# Side-chain swaps in a minibinder against a TonB C-terminal domain-containing protein

Target, a TonB C-terminal domain-containing protein from unclassified Acidobacteriota: MGGVVGGLPQAPPPPARVVRIGGQLVAPRKVRDVQPVYPDLAVQSRVSAVVILEARVDTRGHVKTVTVLKGHPLFDDAALAAVKQWRYQPLLLNGEPTEFILTVTVLFNLQNR

Starting binder, 65 residues: GDEDLEQMVKTMNDKDLEIIEAEAAFKKAAGLDPHQVEQLEPFIAFYKRHAKENPEEHAARMAAQ

Structure prediction before any mutation:
């Protein structure tokens, strides 16, 4: 005579857990680091710039998506191409692989290329 | 050189700098990407010095943002 017990509808899967690195979390080590290639047009035009990206790293440590927070038309593609190839150790929270977001600044300094 | 750094600064605002400072601080504390921290810290210092040495230009750039 009571209410329904155990008659649960099929629940949708919970959303993927995503944490922002910075603060008390132990940061994963980068295990594959690809340097951006200075674009030929930017070298020819003697242009230097700052590009700021936000990278989402999946539970296996692979860069899944990259968003441009501050871009430059000559450099965005080079920065994206490099950062999309990066790999990190997986982030483990209580033993659970977890997605994370981090900021990546790429300095395109012509004198240091 | 300073010419390249000036180009970078002139395309930035203080919000961009706050993002870069936060990135450098967490990477330094976590031991993540130390080579990038070595590049970011002198750049942050350059931005701040340039803003102090060119206060009217800096203020105009912030107002246009």
């Amino acid at each position: 005579m009571g209410g329904v017990v155990g008659g649960l509808p099929q629940a949708p899967p919970p959303p993927a857990r995503v944490v922002r690195i910075g603060g008390q979390l132990v940061a994963p080590r980068k295990v594959r680091d690809v340097q951006p290639v200075y674009p030929d047009l930017a070298v020819q035009s003697r242009v230097s710039a700052v590009v700021i990206l936000e990278a989402r790293v999946d539970t296996r440590g692979h860069v899944k998506t990259v968003t441009v927070l501050k871009g430059h038309p000559l450099f965005d593609d080079a920065a994206l191409a490099a950062v999309k190839q990066w790999r990190y150790q997986p982030l483990l929270l209580n033993g659970e692989p977890t997605e994370f977001i981090l900021t990546v600044t790429v300095l395109f300094n012509l004198q240091n290329r | 050189g300073d010419e390249d750094l000036e180009q970078m600064v002139k395309t930035m605002n203080d919000k961009d700098l706050e993002i870069i400072e936060a990135e450098a601080a967490f990477k330094k504390a976590a031991g993540l990407d130390p080579h990038q921290v070595e590049q970011l810290e002198p750049f942050i210092a350059f931005y701040k010095r340039h803003a102090k040495e060119n206060p009217e230009e800096h203020a105009a750039r912030m107002a246009a943002q």

The site centred on target strands bearing Val50, Ile52 and Thr103 to Leu107, bordered by polar loop residues including Ser48 and Lys30. Binder helix 1 lay near target Ser48, helix 2 ran past Ile52 and Thr105, and helix 3 covered Leu107.

All structures and binding changes were computed, and none was measured experimentally. Each mutant was made from the running best, initially the starting binder, and compared with it.

## Phe26Ala/Leu40Arg

Phe26Ala/Leu40Arg on the target: probable large impairment. Binder Phe26 had rested against target Ile21 and Gly22, whereas alanine only grazed Val26. Binder Arg40 still contacted target Leu107 and added hydrogen bonds to Thr105. These apparently did not offset the lost nonpolar contact or the cost of placing a charge beside a leucine.

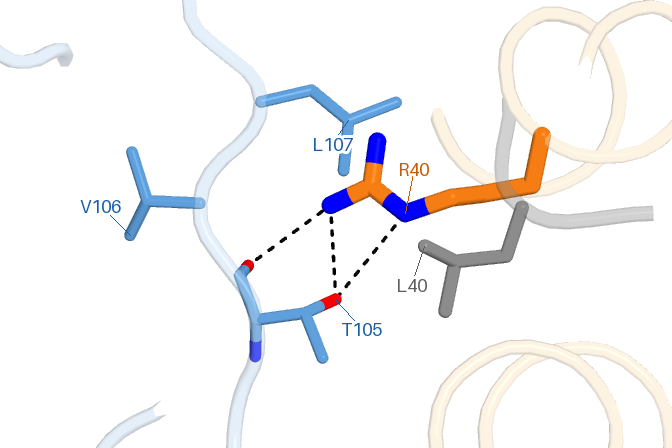
Leu40Arg near target Thr105, Val106 and Leu107, with the old side chain gray, the new one orange and target residues blue. Throughout, dashed lines are the polar contacts of just the one model drawn; the text counts only contacts that most of the models share.

## Ile20Val/Phe26Leu/Gln36Leu/Gln39Glu

In terms of binding the target, Ile20Val/Phe26Leu/Gln36Leu/Gln39Glu presumably made the binder far inferior to the running best. The mutant could not be placed reliably, so its contacts were unknown. It shortened binder Ile20, which had covered target Ile52 and Thr105, shrank Phe26, and introduced a charge where binder Gln39 had skimmed target Leu107.

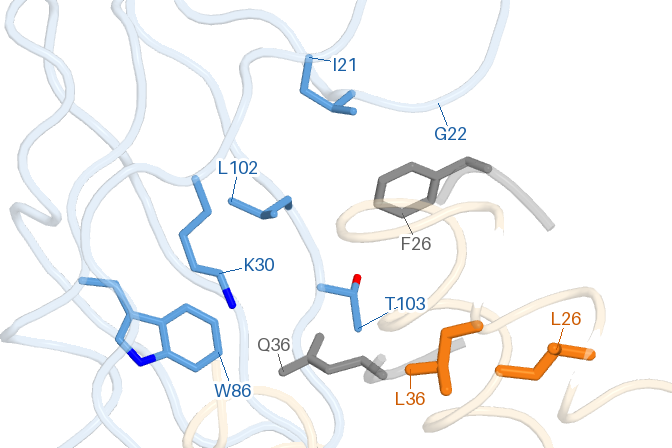
Phe26Leu and Gln36Leu laid onto the earlier pose, near target Ile21, Gly22, Lys30 and Trp86.

## Glu23Tyr/Phe26Thr/Leu32Trp/Gln36Ile

The predicted affinity of the Glu23Tyr/Phe26Thr/Leu32Trp/Gln36Ile variant, set against the running best, came out far behind. No dependable complex emerged. Binder Glu23 had hydrogen-bonded to both the backbone and side chain of target Thr105, an arrangement tyrosine would struggle to reproduce, although any of the swaps could have contributed.

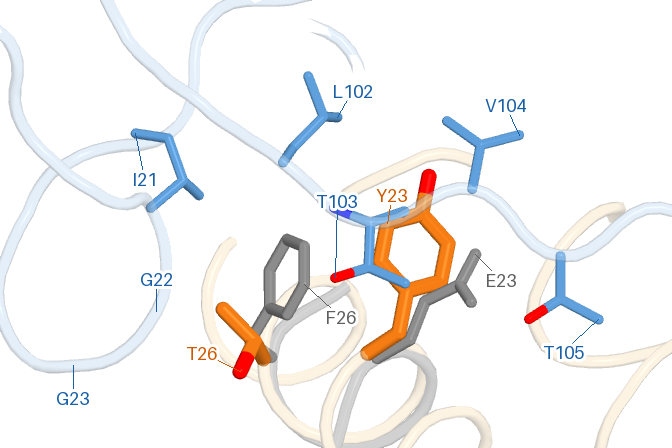
Glu23Tyr and Phe26Thr laid onto the earlier pose, near target Ile21, Gly22 and Thr103 to Thr105.

## Glu23Val/Leu32Ala/Gln39Arg/Leu40Phe

Glu23Val/Leu32Ala/Gln39Arg/Leu40Phe on the target: probable severe impairment. The binder's placement was uncertain. Valine's side chain cannot form the hydrogen bonds that binder Glu23 had made to target Thr105, and a phenylalanine at binder position 40 may have crowded target Thr105 and Leu107.

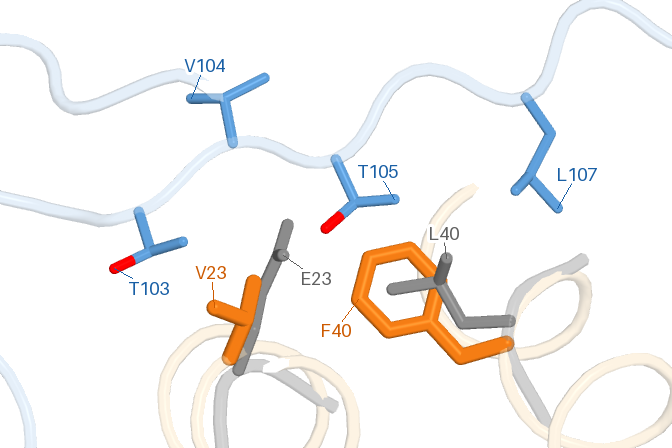
Glu23Val and Leu40Phe laid onto the earlier pose, near target Thr103 to Thr105 and Leu107.

## Gln39Met

For target binding, Gln39Met presumably made the binder superior to the running best, and it was carried forward. Both side chains made only glancing contact with target Leu107, while binder Leu32 gained a contact with target Leu102. A flexible, nonpolar methionine plausibly suited the neighbouring leucine better than an amide, though the contacts changed little.

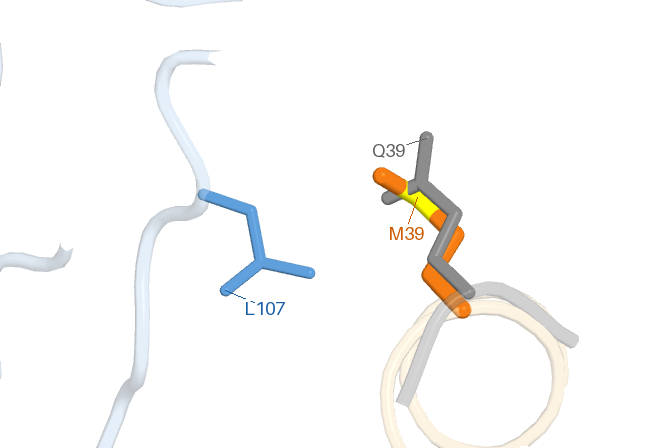
Gln39Met beside target Leu107.

## Gly1Ser

The computed affinity of the Gly1Ser variant came out far behind the running best. Serine preserved the backbone hydrogen bond from the binder's first residue to target Gln111. Binder Leu32 lost its contact with target Leu102, but this hardly explained so large a drop.

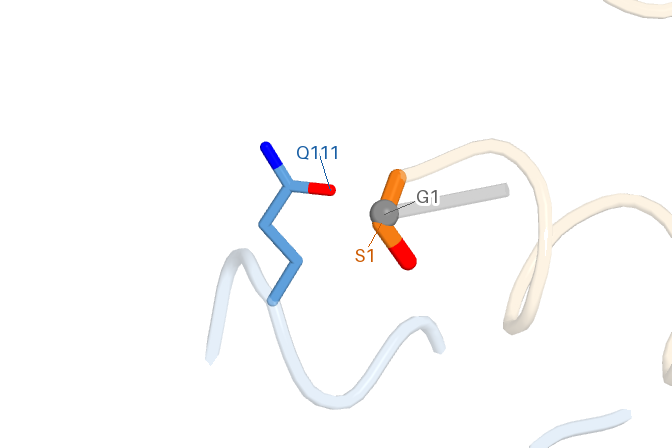
Gly1Ser beside target Gln111.

## Thr11Gln/Phe26Gln/Asp33Glu/Gln36His

Thr11Gln/Phe26Gln/Asp33Glu/Gln36His on the target: probable improvement, and the mutant became the running best. Binder Gln11 retained threonine's backbone bond to target Lys70 and reached Ala49 and the Ser48 backbone. Binder Gln26 exchanged phenylalanine's contact with target Ile21 for one with Val26 and a hydrogen bond to the Leu25 backbone.

Binder His36 bonded to the backbone of target Thr105, which glutamine had not done. Binder Glu33 kept the salt bridge to target Lys30 but lost aspartate's contacts with Tyr88, and binder Lys27 lost a bond to target Thr103. Pairing with exposed target backbone may have driven the gain, but no swap could be credited individually.

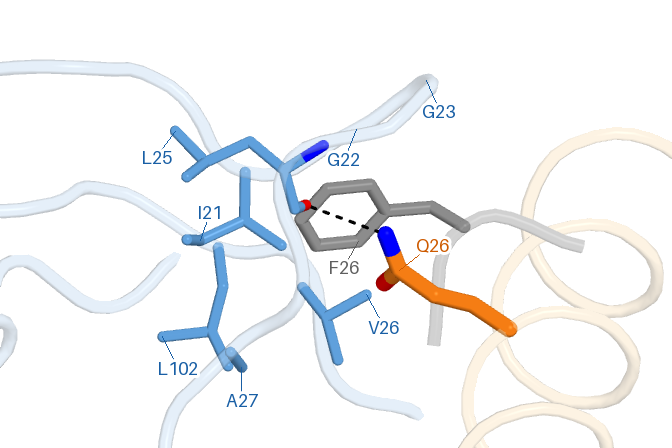
Phe26Gln near target Ile21, Gly22, Leu25 and Val26.

## Gly1Ser

On this new background, Gly1Ser presumably left target binding on par with the running best, and it was not kept. The backbone hydrogen bond to target Gln111 persisted, as expected of a bond that needs no side chain. The earlier penalty therefore did not appear to be a general property of serine here.

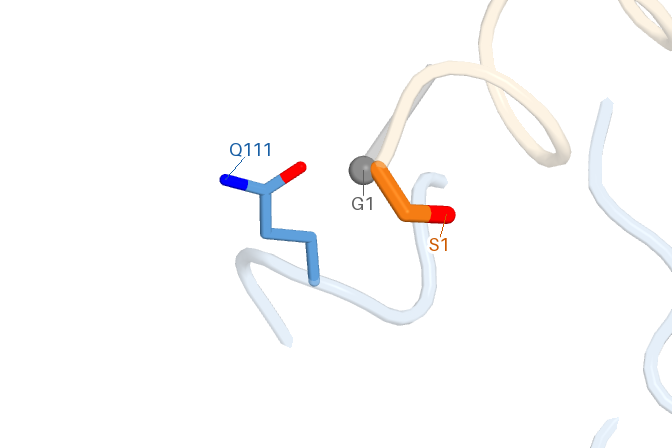
Gly1Ser next to target Gln111.

## Met12Ile/Pro42Ser

The predicted affinity of the Met12Ile/Pro42Ser variant came out ahead of the running best, and both swaps were retained. Binder Ile12 sat against target Val50 as methionine had, and neither residue at binder position 42 touched the target consistently. Binder Met8 gained target Leu107, while binder Gln11 traded its bond to target Lys70 for one to the Val50 backbone. A stiffer side chain at 12 or removal of a helix proline could have adjusted the fit.

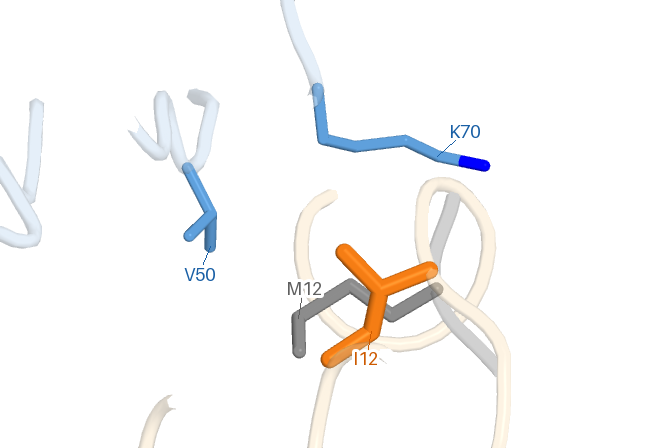
Met12Ile near target Val50 and Lys70.

## Ile19His/Leu32Glu

Ile19His/Leu32Glu on the target: probable wash, so neither swap was adopted. Binder His19 took over isoleucine's contact with target Thr103. Binder Glu32 lay against target Arg29 as leucine had, without forming a salt bridge. Both positions seemed to tolerate polar residues, although like charges drew close elsewhere, including binder Lys27 and target Lys30.

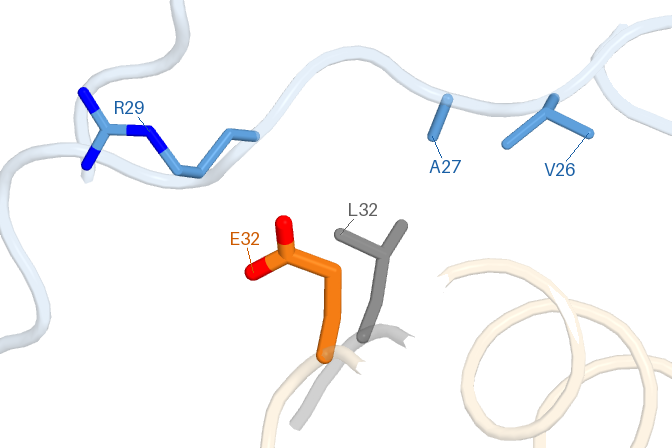
Leu32Glu near target Val26, Ala27 and Arg29.

## Gly1Ser/Glu23Arg

In binding the target, Gly1Ser/Glu23Arg presumably left the binder far inferior to the running best. Binder Ser1 made a backbone bond to target Gln111, which glycine had only brushed on this background. Binder Arg23 bonded to the target Thr103 backbone but gave up glutamate's contacts with Val104 and Thr105. Arginine's side chain donates hydrogen bonds, so it probably could not stand in for an accepting carboxylate.

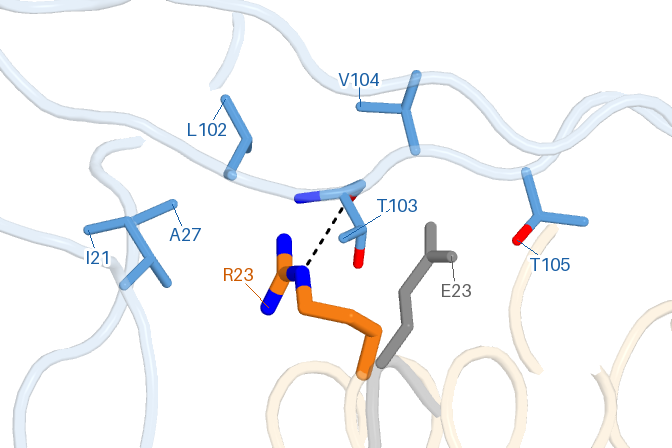
Glu23Arg near target Leu102 to Thr105.

## Met8Phe/Gln11Gly/Glu23His/Gln26Leu

The modelled affinity of the Met8Phe/Gln11Gly/Glu23His/Gln26Leu variant fell far behind the running best. Its binding position was unresolved. The swaps replaced binder Gln11, Glu23 and Gln26, all hydrogen-bond partners of the target backbone, and put a rigid ring where binder Met8 had fitted against target Ser48 to Val50 and Leu107.

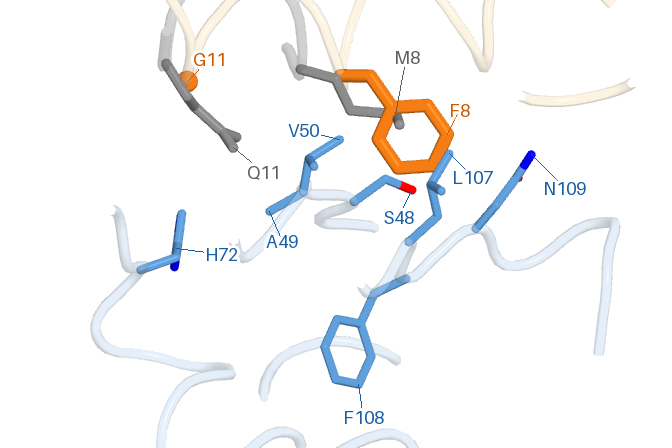
Met8Phe and Gln11Gly near target Ser48 to Val50 and Leu107.

## Gln7Asn/Gln11His/Asp16Trp/Glu23Tyr

Gln7Asn/Gln11His/Asp16Trp/Glu23Tyr on the target: probable large impairment. The shorter binder Asn7 kept a bond to the target Arg46 backbone but lost the one to Ser48. Binder His11 leaned on target His72 instead of bonding to Ser48 and Val50. Binder Trp16 and Tyr23 stayed in contact but forfeited, respectively, the salt bridge to target Lys70 and the bonds to Thr105. Aromatic bulk seemed a poor substitute for these polar links.

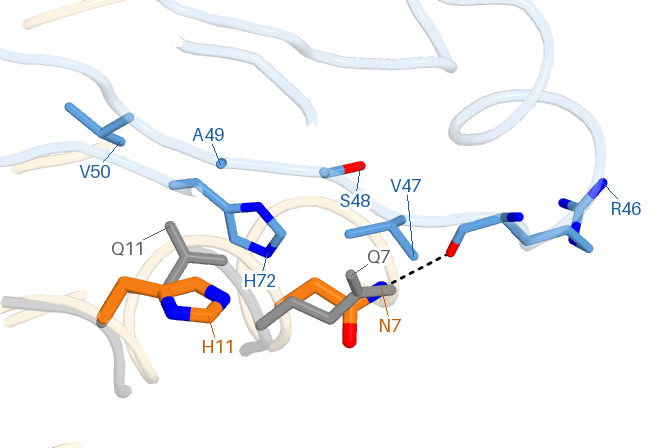
Gln11His and Gln7Asn near target Arg46, Ser48, Val50 and His72.

## Asp16Gly/Leu32Val

With respect to target binding, Asp16Gly/Leu32Val presumably made the binder inferior to the running best. Binder Val32 maintained leucine's contact with target Arg29. Binder Gly16, however, lost the salt bridge to target Lys70 and scarcely reached Ile52. Glycine also tends to destabilize helices, making it the likelier cause.

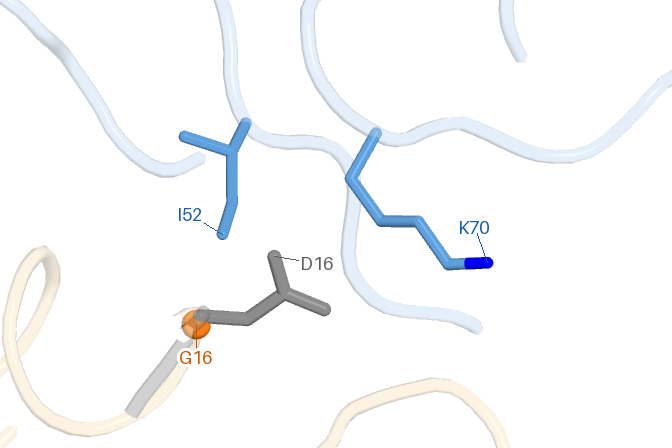
Asp16Gly near target Ile52 and Lys70.

## Asp4Leu/Glu23Tyr/Met39Lys/Phe43Leu

The predicted affinity of the Asp4Leu/Glu23Tyr/Met39Lys/Phe43Leu variant came out well behind the running best, by a large margin. Binder Leu4 touched target Ser48 without aspartate's hydrogen bond, and binder Tyr23 again failed to bond to target Thr105. Binder Lys39 contacted target Asn112 instead of Leu107, and binder Leu43 hardly reached target Val50, on which phenylalanine had rested. Both polar anchoring and nonpolar coverage thus appeared to suffer.

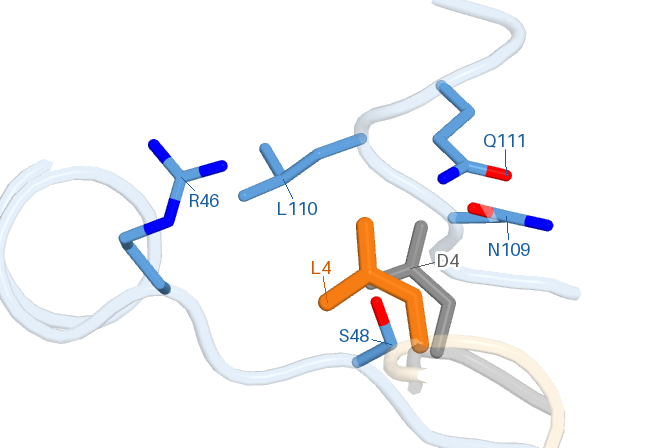
Asp4Leu near target Ser48, Asn109 and Gln111.

## Glu33Arg

Glu33Arg on the target: probable impairment. Binder Glu33 had formed a salt bridge with target Lys30, and arginine placed a positive charge beside that lysine. A new salt bridge to the target's own Asp33 apparently did not compensate, suggesting that Lys30 was the more important partner.

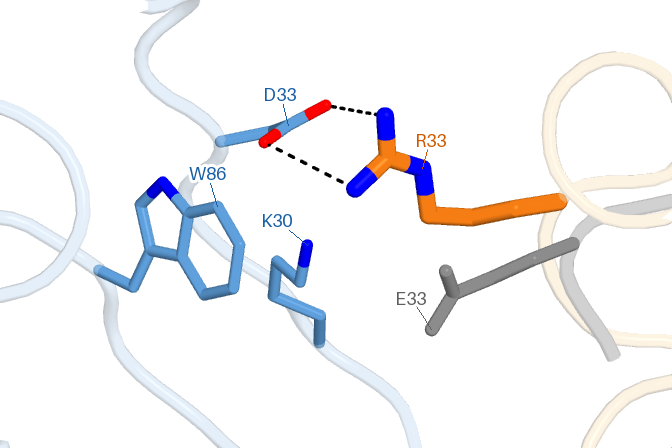
Glu33Arg near target Lys30, Asp33 and Trp86.

## Gly1Tyr/Met8Lys/Glu23Gln/Glu33Lys

As for binding the target, Gly1Tyr/Met8Lys/Glu23Gln/Glu33Lys presumably made the binder much inferior to the running best. No trustworthy arrangement was obtained. On the earlier geometry, binder Lys8 would bring charge to target Val50 and Leu107, binder Lys33 would repel target Lys30, and binder Gln23 would offer target Thr105 an amide in place of a carboxylate.

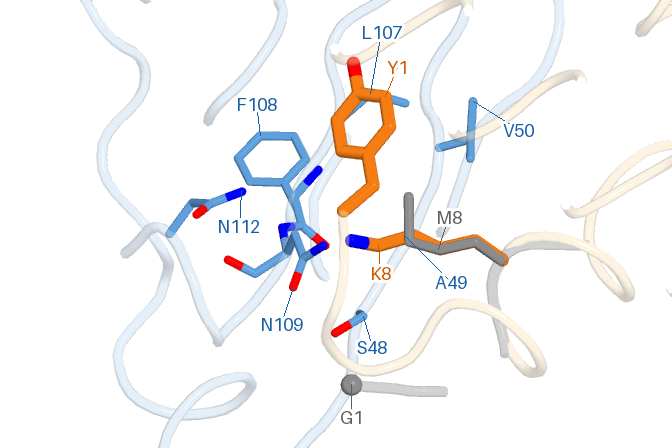
Met8Lys and Gly1Tyr laid onto the earlier pose, near target Ser48 to Val50, Leu107 and Asn112.

## Met8Ile/Ala30Glu

The computed affinity of the Met8Ile/Ala30Glu variant came out even with the running best, which was kept. Binder Ile8 touched the same target residues as methionine, suggesting that another aliphatic side chain could serve. Binder Glu30 lay more fully against target Val26 than alanine had, while binder Leu40 and Phe43 lost their respective contacts with target Leu107 and Val50.

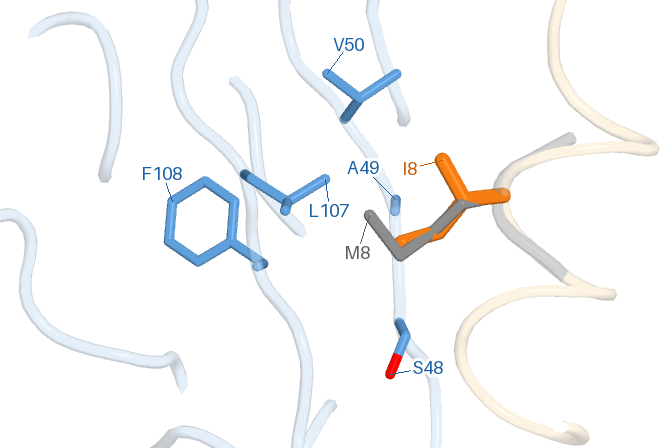
Met8Ile near target Ser48 to Val50 and Leu107.

## Gly1Ser

Gly1Ser on the target: probable wash, and it was not adopted. Serine contacted target Gln111 more closely than glycine, without evident benefit. Because this background was also that of Gly1Ser/Glu23Arg, the large predicted loss in that mutant could reasonably be assigned to Glu23Arg.

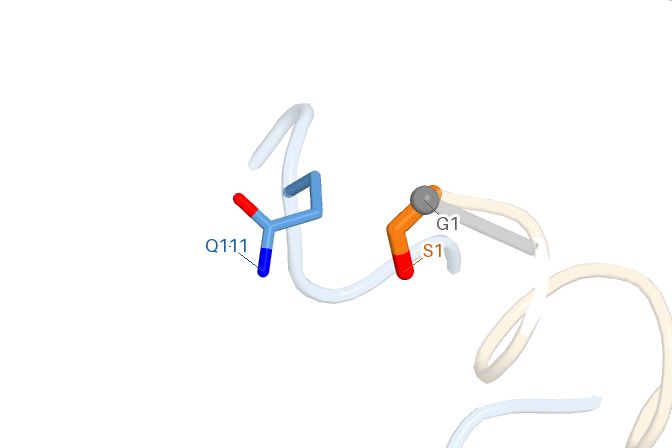
Gly1Ser alongside target Gln111.

## Final design and requirements of the site

Best design overall: GDEDLEQMVKQINDKDLEIIEAEAAQKKAAGLEPHHVEMLESFIAFYKRHAKENPEEHAARMAAQ

This design carried Thr11Gln/Met12Ile/Phe26Gln/Asp33Glu/Gln36His/Gln39Met/Pro42Ser. It was predicted to bind far better than the starting binder, with a confidently modelled interface.

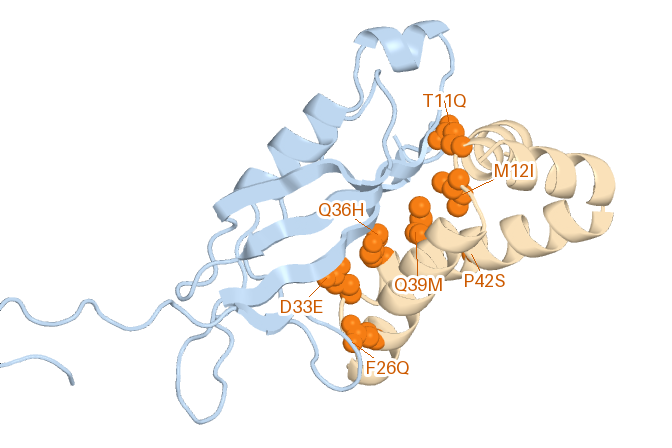
The whole final complex, with the target pale blue, the binder pale orange and side chains that differ from the start as orange spheres.

The predictions favored polar side chains able to reach the target's exposed backbone. Chief among them was binder Glu23, paired with target Thr105; every mutant replacing it fared far worse, although all carried other swaps. Binder Gln7, Gln11, Gln26 and His36 supplied further backbone bonds, the last three having been introduced together, and binder Asp4 bonded to target Ser48.

Over target Val50, Ile52 and Leu107, the predictions favored nonpolar residues: methionine or isoleucine at binder position 8, along with Ile12, Ile20, Met39, Leu40 and Phe43. They also favored acids at binder positions 16 and 33, facing target Lys70 and Lys30, whereas binder positions 19 and 32 appeared permissive. They argued against positive charge at binder positions 23 and 33 and, less conclusively, against charges on the nonpolar patch or bulky rings in place of hydrogen-bonding side chains.